User: This nanobody is designed against a DRBM domain-containing protein from Neoptera. How does it sit?

Target: MLQSAVLKVQTFNYVQFLQEIASEQQFEVTYVDIEEKTITGKCQCLVQLSTLPVAVCHGQGGTSKEAQTEAALHALEYLKIMTRK

Starting nanobody: QVQLQESGGGLVQAGGSLRLSCAASGRTSSVIFMGWFRQAPGKEREFVATVSRGRSAIVYADFVKGRFTLSRDNAKNMVYLQMNSLKPEDTAVYYCGATSSILGFRSPEEYDYWGQGTQVTVSS

Computed backbone of the complex, before any changes:
Amino acid sequence: MLQSAVLKVQTFNYVQFLQEIASEQQFEVTYVDIEEKTITGKCQCLVQLSTLPVAVCHGQGGTSKEAQTEAALHALEYLKIMTRK
Amino acid sequence: QVQLQESGGGLVQAGGSLRLSCAASGRTSSVIFMGWFRQAPGKEREFVATVSRGRSAIVYADFVKGRFTLSRDNAKNMVYLQMNSLKPEDTAVYYCGATSSILGFRSPEEYDYWGQGTQVTVSS
Repeated sequence: MLQSAVLKVQTFNYVQFLQEIASEQQFEVTYVDIEEKTITGKCQCLVQLSTLPVAVCHGQGGTSKEAQTEAALHALEYLKIMTRK
Repeated sequence: QVQLQESGGGLVQAGGSLRLSCAASGRTSSVIFMGWFRQAPGKEREFVATVSRGRSAIVYADFVKGRFTLSRDNAKNMVYLQMNSLKPEDTAVYYCGATSSILGFRSPEEYDYWGQGTQVTVSS
């Protein structure tokens, strides 16, 4: 099977990158899946960063992993703002 | 202060390969992304590829389509761009850049430090 997409196009992994930042900046990342779905039936996830002050970001998606990924993206957006030069 | 020095450019026939290197020195501990941009005459500086310090995030421009591979050696403060299947349209000056930006890594405006560039010329 040889296709135009044989060479894997790398998708940005927000969860993995957030962990890289956390390890380098010495804070913890904790994900909490929310049992309740949104009113539109989507999974929900919170991510807590043990920064000073503590940050909590929310994500949602069609699966728990998608919700986790969105929570990680929102945490990275928060960190970009808080670490502006 | 971060200083960047590119090497490995040159003249190559279409279909050929080159390996670009970027050596970083100075206060490199704050650098989150190191990457490559390119600029052809009369064009703006274009994103090629970048990699995070922990190497968990490696991003390529769409036109790369698997032809280039980026790697980073933190012990040597080096970044390498292996360029395969080169095309005449890859002809440009390739610049190494470094940034402390977390999510602005595709934008040349977000890069704080630049090398002087290395010429890549691909003949047909």

Advisor: Its CDR loops meet a mostly helical surface. With both chains numbered sequentially, binder I32 and F33 lie against target F17, while CDR2 hydrogen-bonds to target E20. In CDR3, I102 and L103 cover the helix around target L76, and F105 meets target loop residue F12. All structures and binding effects here are computed predictions, not experimental measurements.

User: Binder I102 touches target F17, L76, L79 and K80. How does I102L change affinity?

Advisor: It probably raises it, making this the baseline. Leucine trades target L76 for I21, and binder E110 gains a salt bridge to target K80. Branching farther from the backbone may suit this hydrophobic patch.

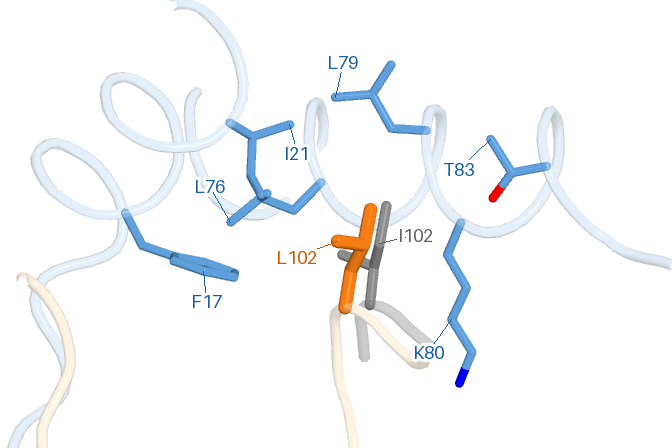
I102L near target F17, I21 and L79, with the old side chain gray, the new orange and target residues blue. Throughout, dashed lines are the polar contacts of just the one model drawn; the text counts only contacts that most of the models share.

User: Binder R53 pairs with target E24, A57 contacts F12 and F17, and R106 grazes Q10 and F12. Rate R53H/A57W/R106E for binding.

Advisor: Very harmful, most likely. No reliable placement emerges. Losing the salt bridge or crowding position 57 could each be responsible.

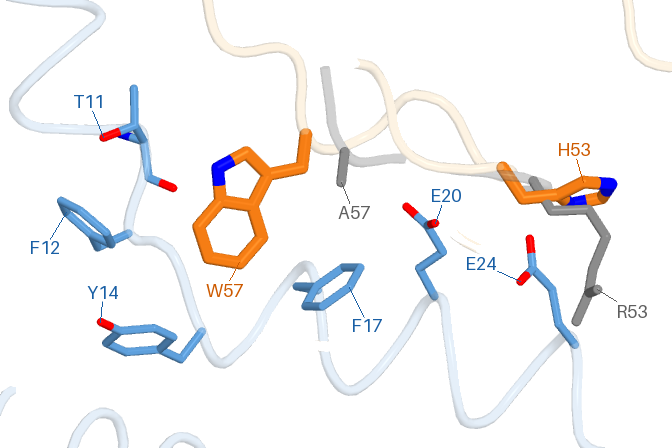
A57W and R53H with target F12, F17 and E24.

User: Binder I32 touches target F17, L102 meets F17, I21 and L79, and R106 skims Q10 and F12. By your best estimate, does I32L/L102I/R106T strengthen, weaken or preserve binding?

Advisor: It weakens it greatly, by this estimate. The binder shifts: L32 moves to target I21, I102 loses that residue, and T106 has no lasting contact. Undoing the earlier leucine mutation probably contributes.

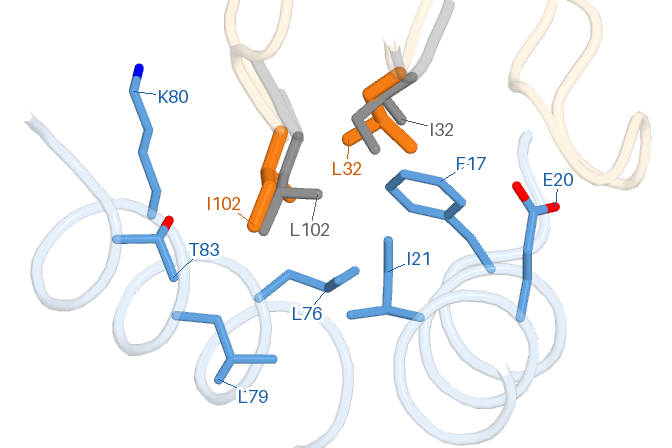
L102I and I32L with target F17, I21 and L79.

User: Binder R55 brushes target E20, A57 rests against F12 and F17, and S101 just reaches K80. Is R55G/A57G/S101D a stronger binder than the baseline?

Advisor: Yes, it is predicted stronger, and becomes the baseline. D101 takes over the salt bridge to target K80 from binder E110. The G55 backbone hydrogen-bonds to target E20, though binder S56 loses its side-chain bond there, and G57 makes only light contact. Charge pairing and a more pliable CDR2 may both help, but their shares are unknown.

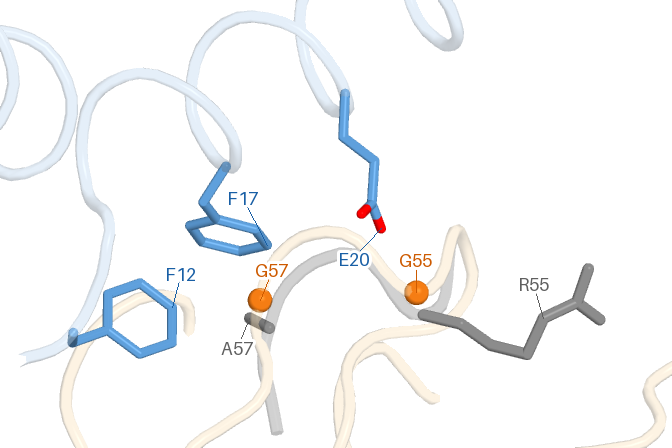
A57G and R55G with target F12, F17 and E20.

User: Binder I58 grazes target F12, and V59 lies against it. What does I58F/V59A do to affinity?

Advisor: It probably raises it, so both mutations join the baseline. Each new residue touches target F12 only lightly, so the contacts do not explain the gain.

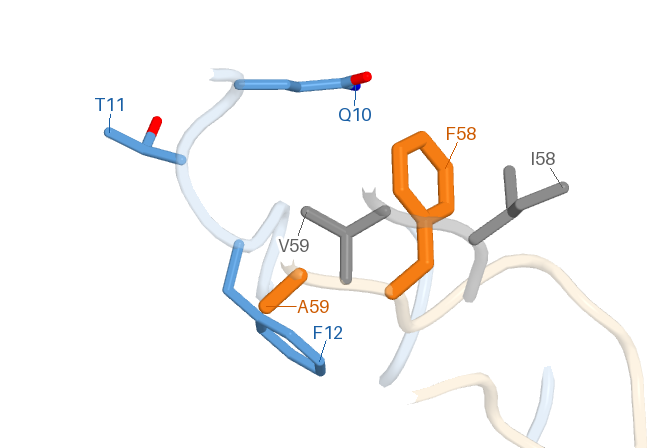
V59A and I58F with target Q10, T11 and F12.

User: Binder G57 sits lightly against target F12, F17 and E20. How would you rate G57K?

Advisor: Very harmful to binding, most likely, with no dependable pose predicted. Alanine and glycine both fit here, whereas lysine and the earlier tryptophan design lose the pose, suggesting little room.

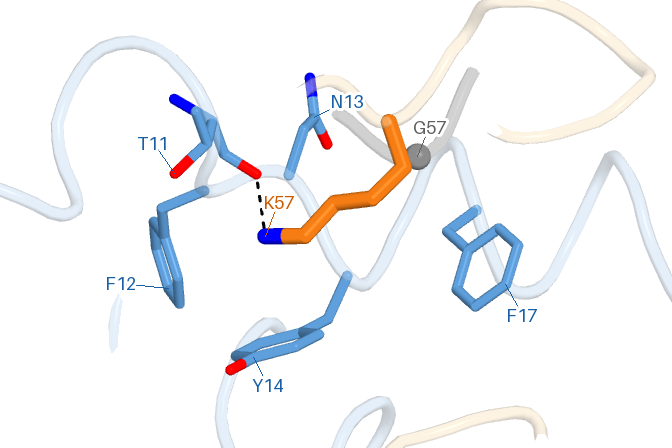
G57K with target F12, Y14 and F17.

User: Binder F105 rests against target F12. What is your estimate for F105L: strengthened, weakened or preserved binding?

Advisor: Weakened, by this estimate. Leucine reaches target F12 and Y14, but binder L102 loses target F17 and L103 loses Y14. The aromatic ring may help seat the rest of CDR3.

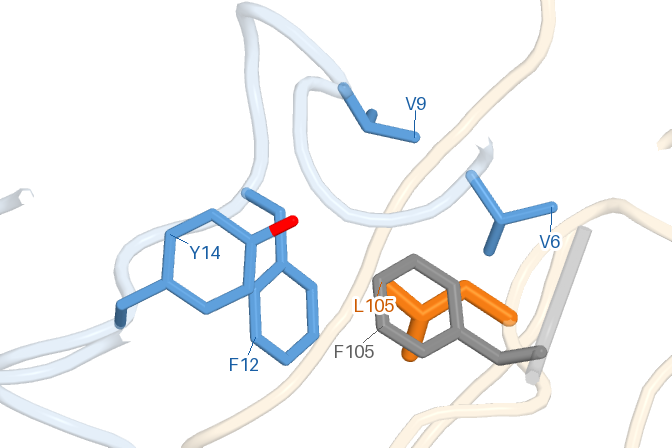
F105L with target F12 and Y14.

User: Binder S52 and S56 hydrogen-bond to target E20, touching F17 and Q16 respectively, while R106 brushes F12 and Y14. Does S52N/S56A/R106V bind more strongly than the baseline?

Advisor: No, it is predicted far weaker. N52 keeps its bond and V106 finds target A5, but binder positions 54 to 56 lose their backbone bonds to E20, and L102 leaves target F17. Disrupting the network around that carboxylate is a plausible cause.

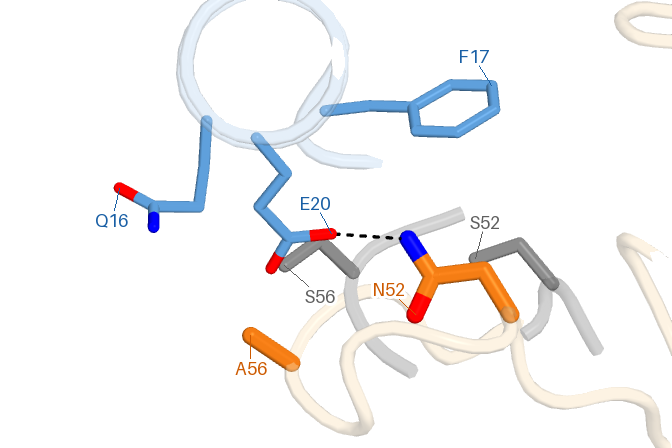
S56A and S52N with target Q16, F17 and E20.

User: Binder G55 bonds to target E20 through its backbone, and F105 contacts F12. How does G55T/F105E affect affinity?

Advisor: It probably lowers it sharply, and the model cannot place the binder reliably. Glutamate is a poor partner for an aromatic ring, and threonine may strain the CDR2 turn.

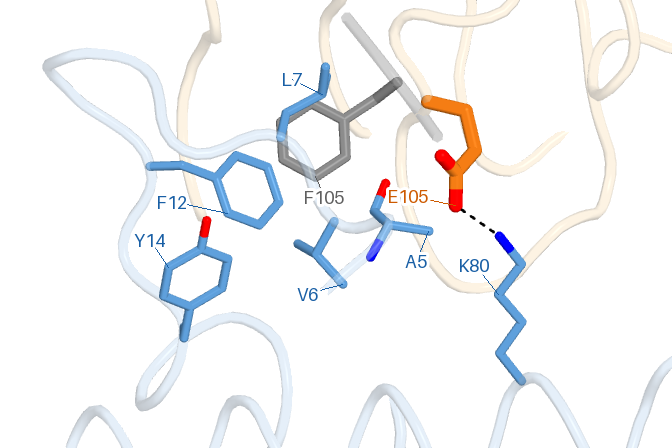
F105E with target F12 and Y14.

User: The backbone of binder G54 also bonds to target E20. Rate G54V.

Advisor: Very harmful to binding, most likely. Valine contacts target F17, E20, I21 and E24, yet binder positions 52, 54 and 55 lose their bonds to E20. The added hydrophobic contact apparently cannot repay that loss.

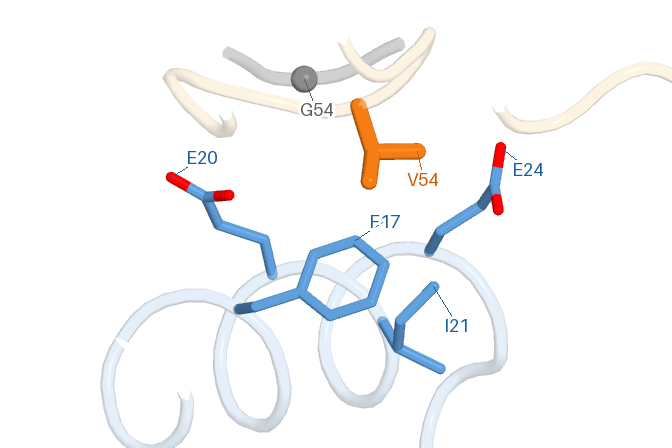
G54V with target F17, E20, I21 and E24.

User: Binder I32 touches target F17, G55 bonds to E20, and L102 spans F17, I21, L79 and K80. Would you estimate that I32P/G55N/L102F strengthens, weakens or preserves binding?

Advisor: It weakens it greatly, by this estimate. P32 has no stable contact, N55 only grazes target E20, and F102 loses K80, although binder S56 gains a bond to E20. The damage may be spread across the loops.

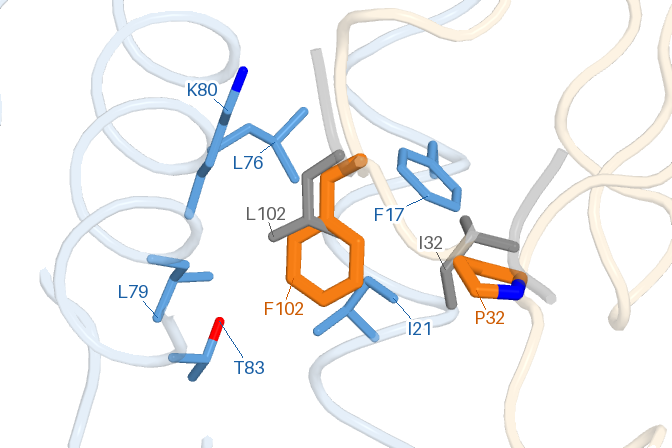
L102F and I32P with target F17, I21 and L79.

User: Binder D101 pairs with target K80, and L103 nestles among Y14, L73, L76 and E77. Is D101Q/L103K stronger than the baseline?

Advisor: No, it is predicted far weaker, without a trustworthy pose. Removing the salt bridge and putting a charge into a largely hydrophobic patch could both hurt.

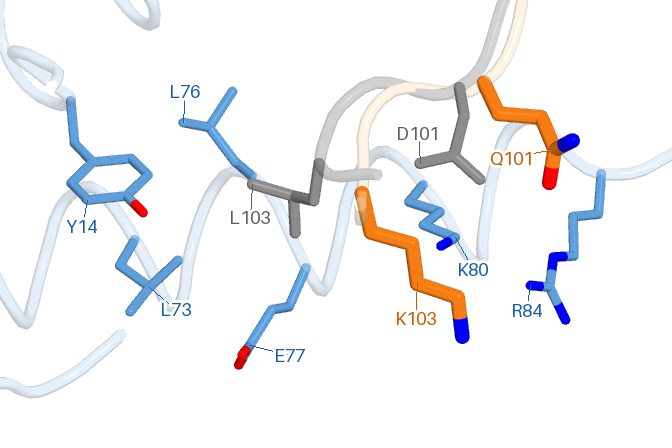
L103K and D101Q, laid onto the baseline's pose, with target Y14, L76 and K80.

User: Binder G54 and G55 bond to target E20, while F58 skims F12. How does G54F/G55N/F58K change affinity?

Advisor: It probably lowers it sharply. F54 contacts the same target residues as valine, N55 comes away, and K58 brushes target T11 and F12. Binder S56 swaps its backbone bond to E20 for a side-chain one, while S52 loses its bond. Again, hydrophobic bulk seems to disturb this network.

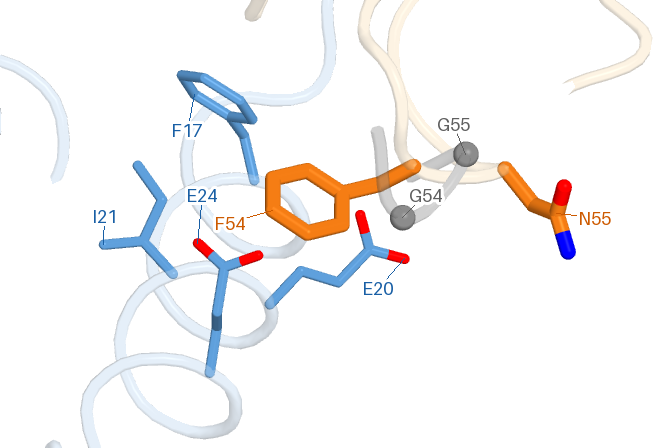
G54F and G55N with target F17, E20, I21 and E24.

User: Binder G54 and S56 make backbone bonds to target E20, and S56 also touches Q16. Your rating of G54R/S56N?

Advisor: Neutral for binding, most likely, so the baseline stays. R54 keeps the backbone bond and pairs with target E24, while N56 bonds to E20 through both backbone and side chain. Binder R53 gains a backbone bond to E20 as G55 loses one. Position 54 can evidently take a large residue, perhaps provided the network survives.

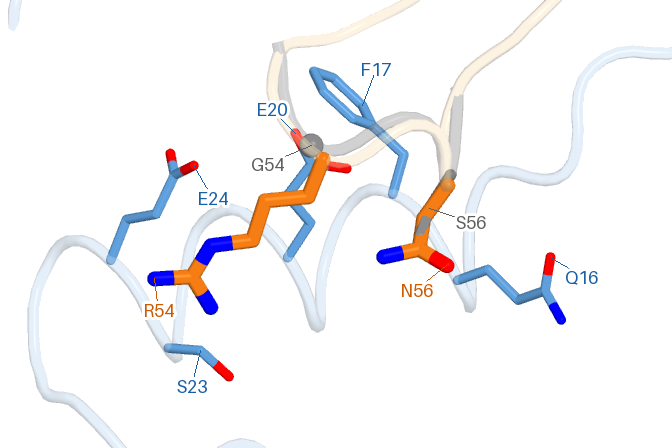
S56N and G54R with target Q16, E20 and E24.

User: Binder I32 meets target F17, S56 contacts Q16 and E20, and A59 grazes F12. By your estimate, does I32R/S56A/A59G strengthen, weaken or preserve binding?

Advisor: It weakens it, by this estimate. Yet R32 touches target F17 and I21 and pairs with E24, A56 makes backbone bonds to Q16 and E20, and G59 brushes T11 and F12. These contacts leave the decline unexplained.

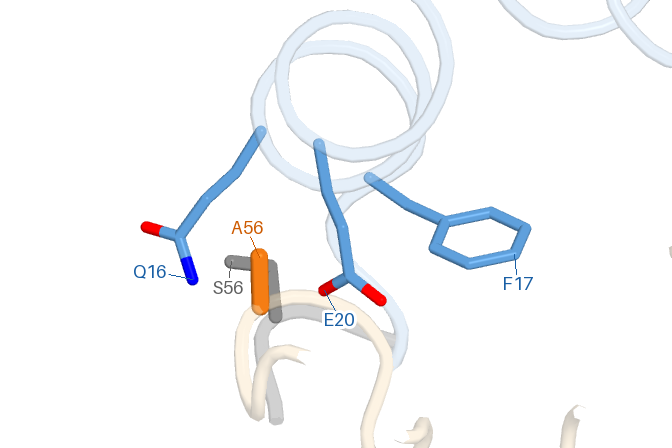
S56A with target Q16, F17 and E20.

User: Binder F58 touches target F12 lightly, and F105 more fully. Is F58M/F105V a stronger binder than the baseline?

Advisor: No, it is predicted weaker. Both new residues merely skim target F12, and binder L103 loses target Y14, despite added links from binder S56 to E20 and E110 to K80. As with F105L, the missing ring may matter.

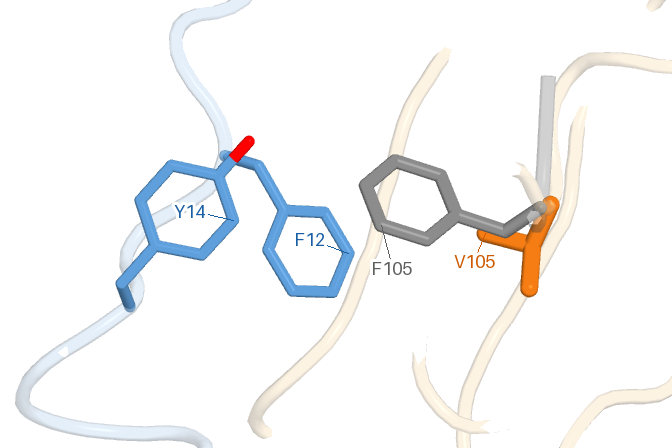
F105V with target F12 and Y14.

User: Binder G55 bonds to target E20, and R106 brushes F12 and Y14. What does G55K/R106I do to affinity?

Advisor: It probably lowers it. K55 keeps the backbone bond and I106 reaches target A5, K8 and V9, so the contacts offer no clear reason.

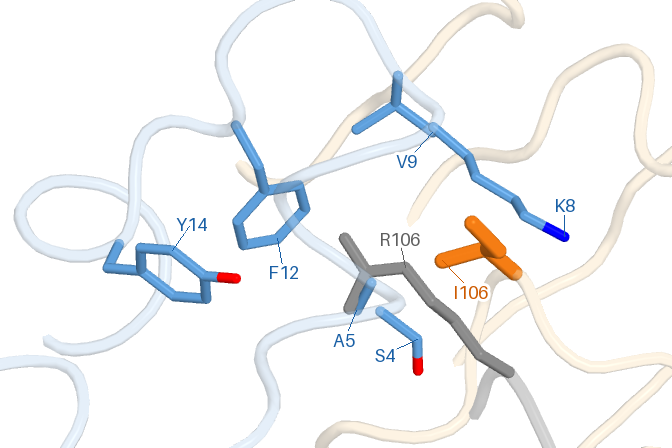
R106I with target A5, K8 and V9.

User: Which design is best overall?

Advisor: The baseline carrying R55G/A57G/I58F/V59A/S101D/I102L. It is predicted to bind far better than the start, with a confidently modelled interface.

Final nanobody: QVQLQESGGGLVQAGGSLRLSCAASGRTSSVIFMGWFRQAPGKEREFVATVSRGGSGFAYADFVKGRFTLSRDNAKNMVYLQMNSLKPEDTAVYYCGATSDLLGFRSPEEYDYWGQGTQVTVSS

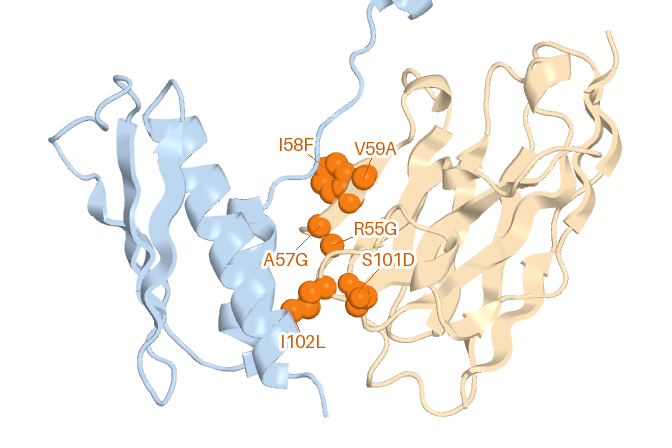
The final complex, with the target pale blue, the binder pale orange and side chains that differ from the start as orange spheres.

User: What does this target want from a binder?

Advisor: The predictions favor a CDR2 that surrounds target E20 with hydrogen bonds, here from binder S52 and the backbone of positions 54 to 56. Glycine works at 54 and 55, and position 57 should stay small.

They also favor hydrophobic cover: binder I32 and F33 against target F17, leucine over isoleucine at 102 between F17, I21 and L79, leucine at 103 near Y14 and L76, and phenylalanine at 105 against F12. Binder R53 and D101 supply opposite charges for target E24 and K80, though neither is tested alone.

Avoid bulk at 57, hydrophobic side chains at 54, losing the ring at 105 and, less certainly, charges at 103 or 105. Extra contacts do not by themselves improve predicted binding, especially when they cost the bonds to target E20.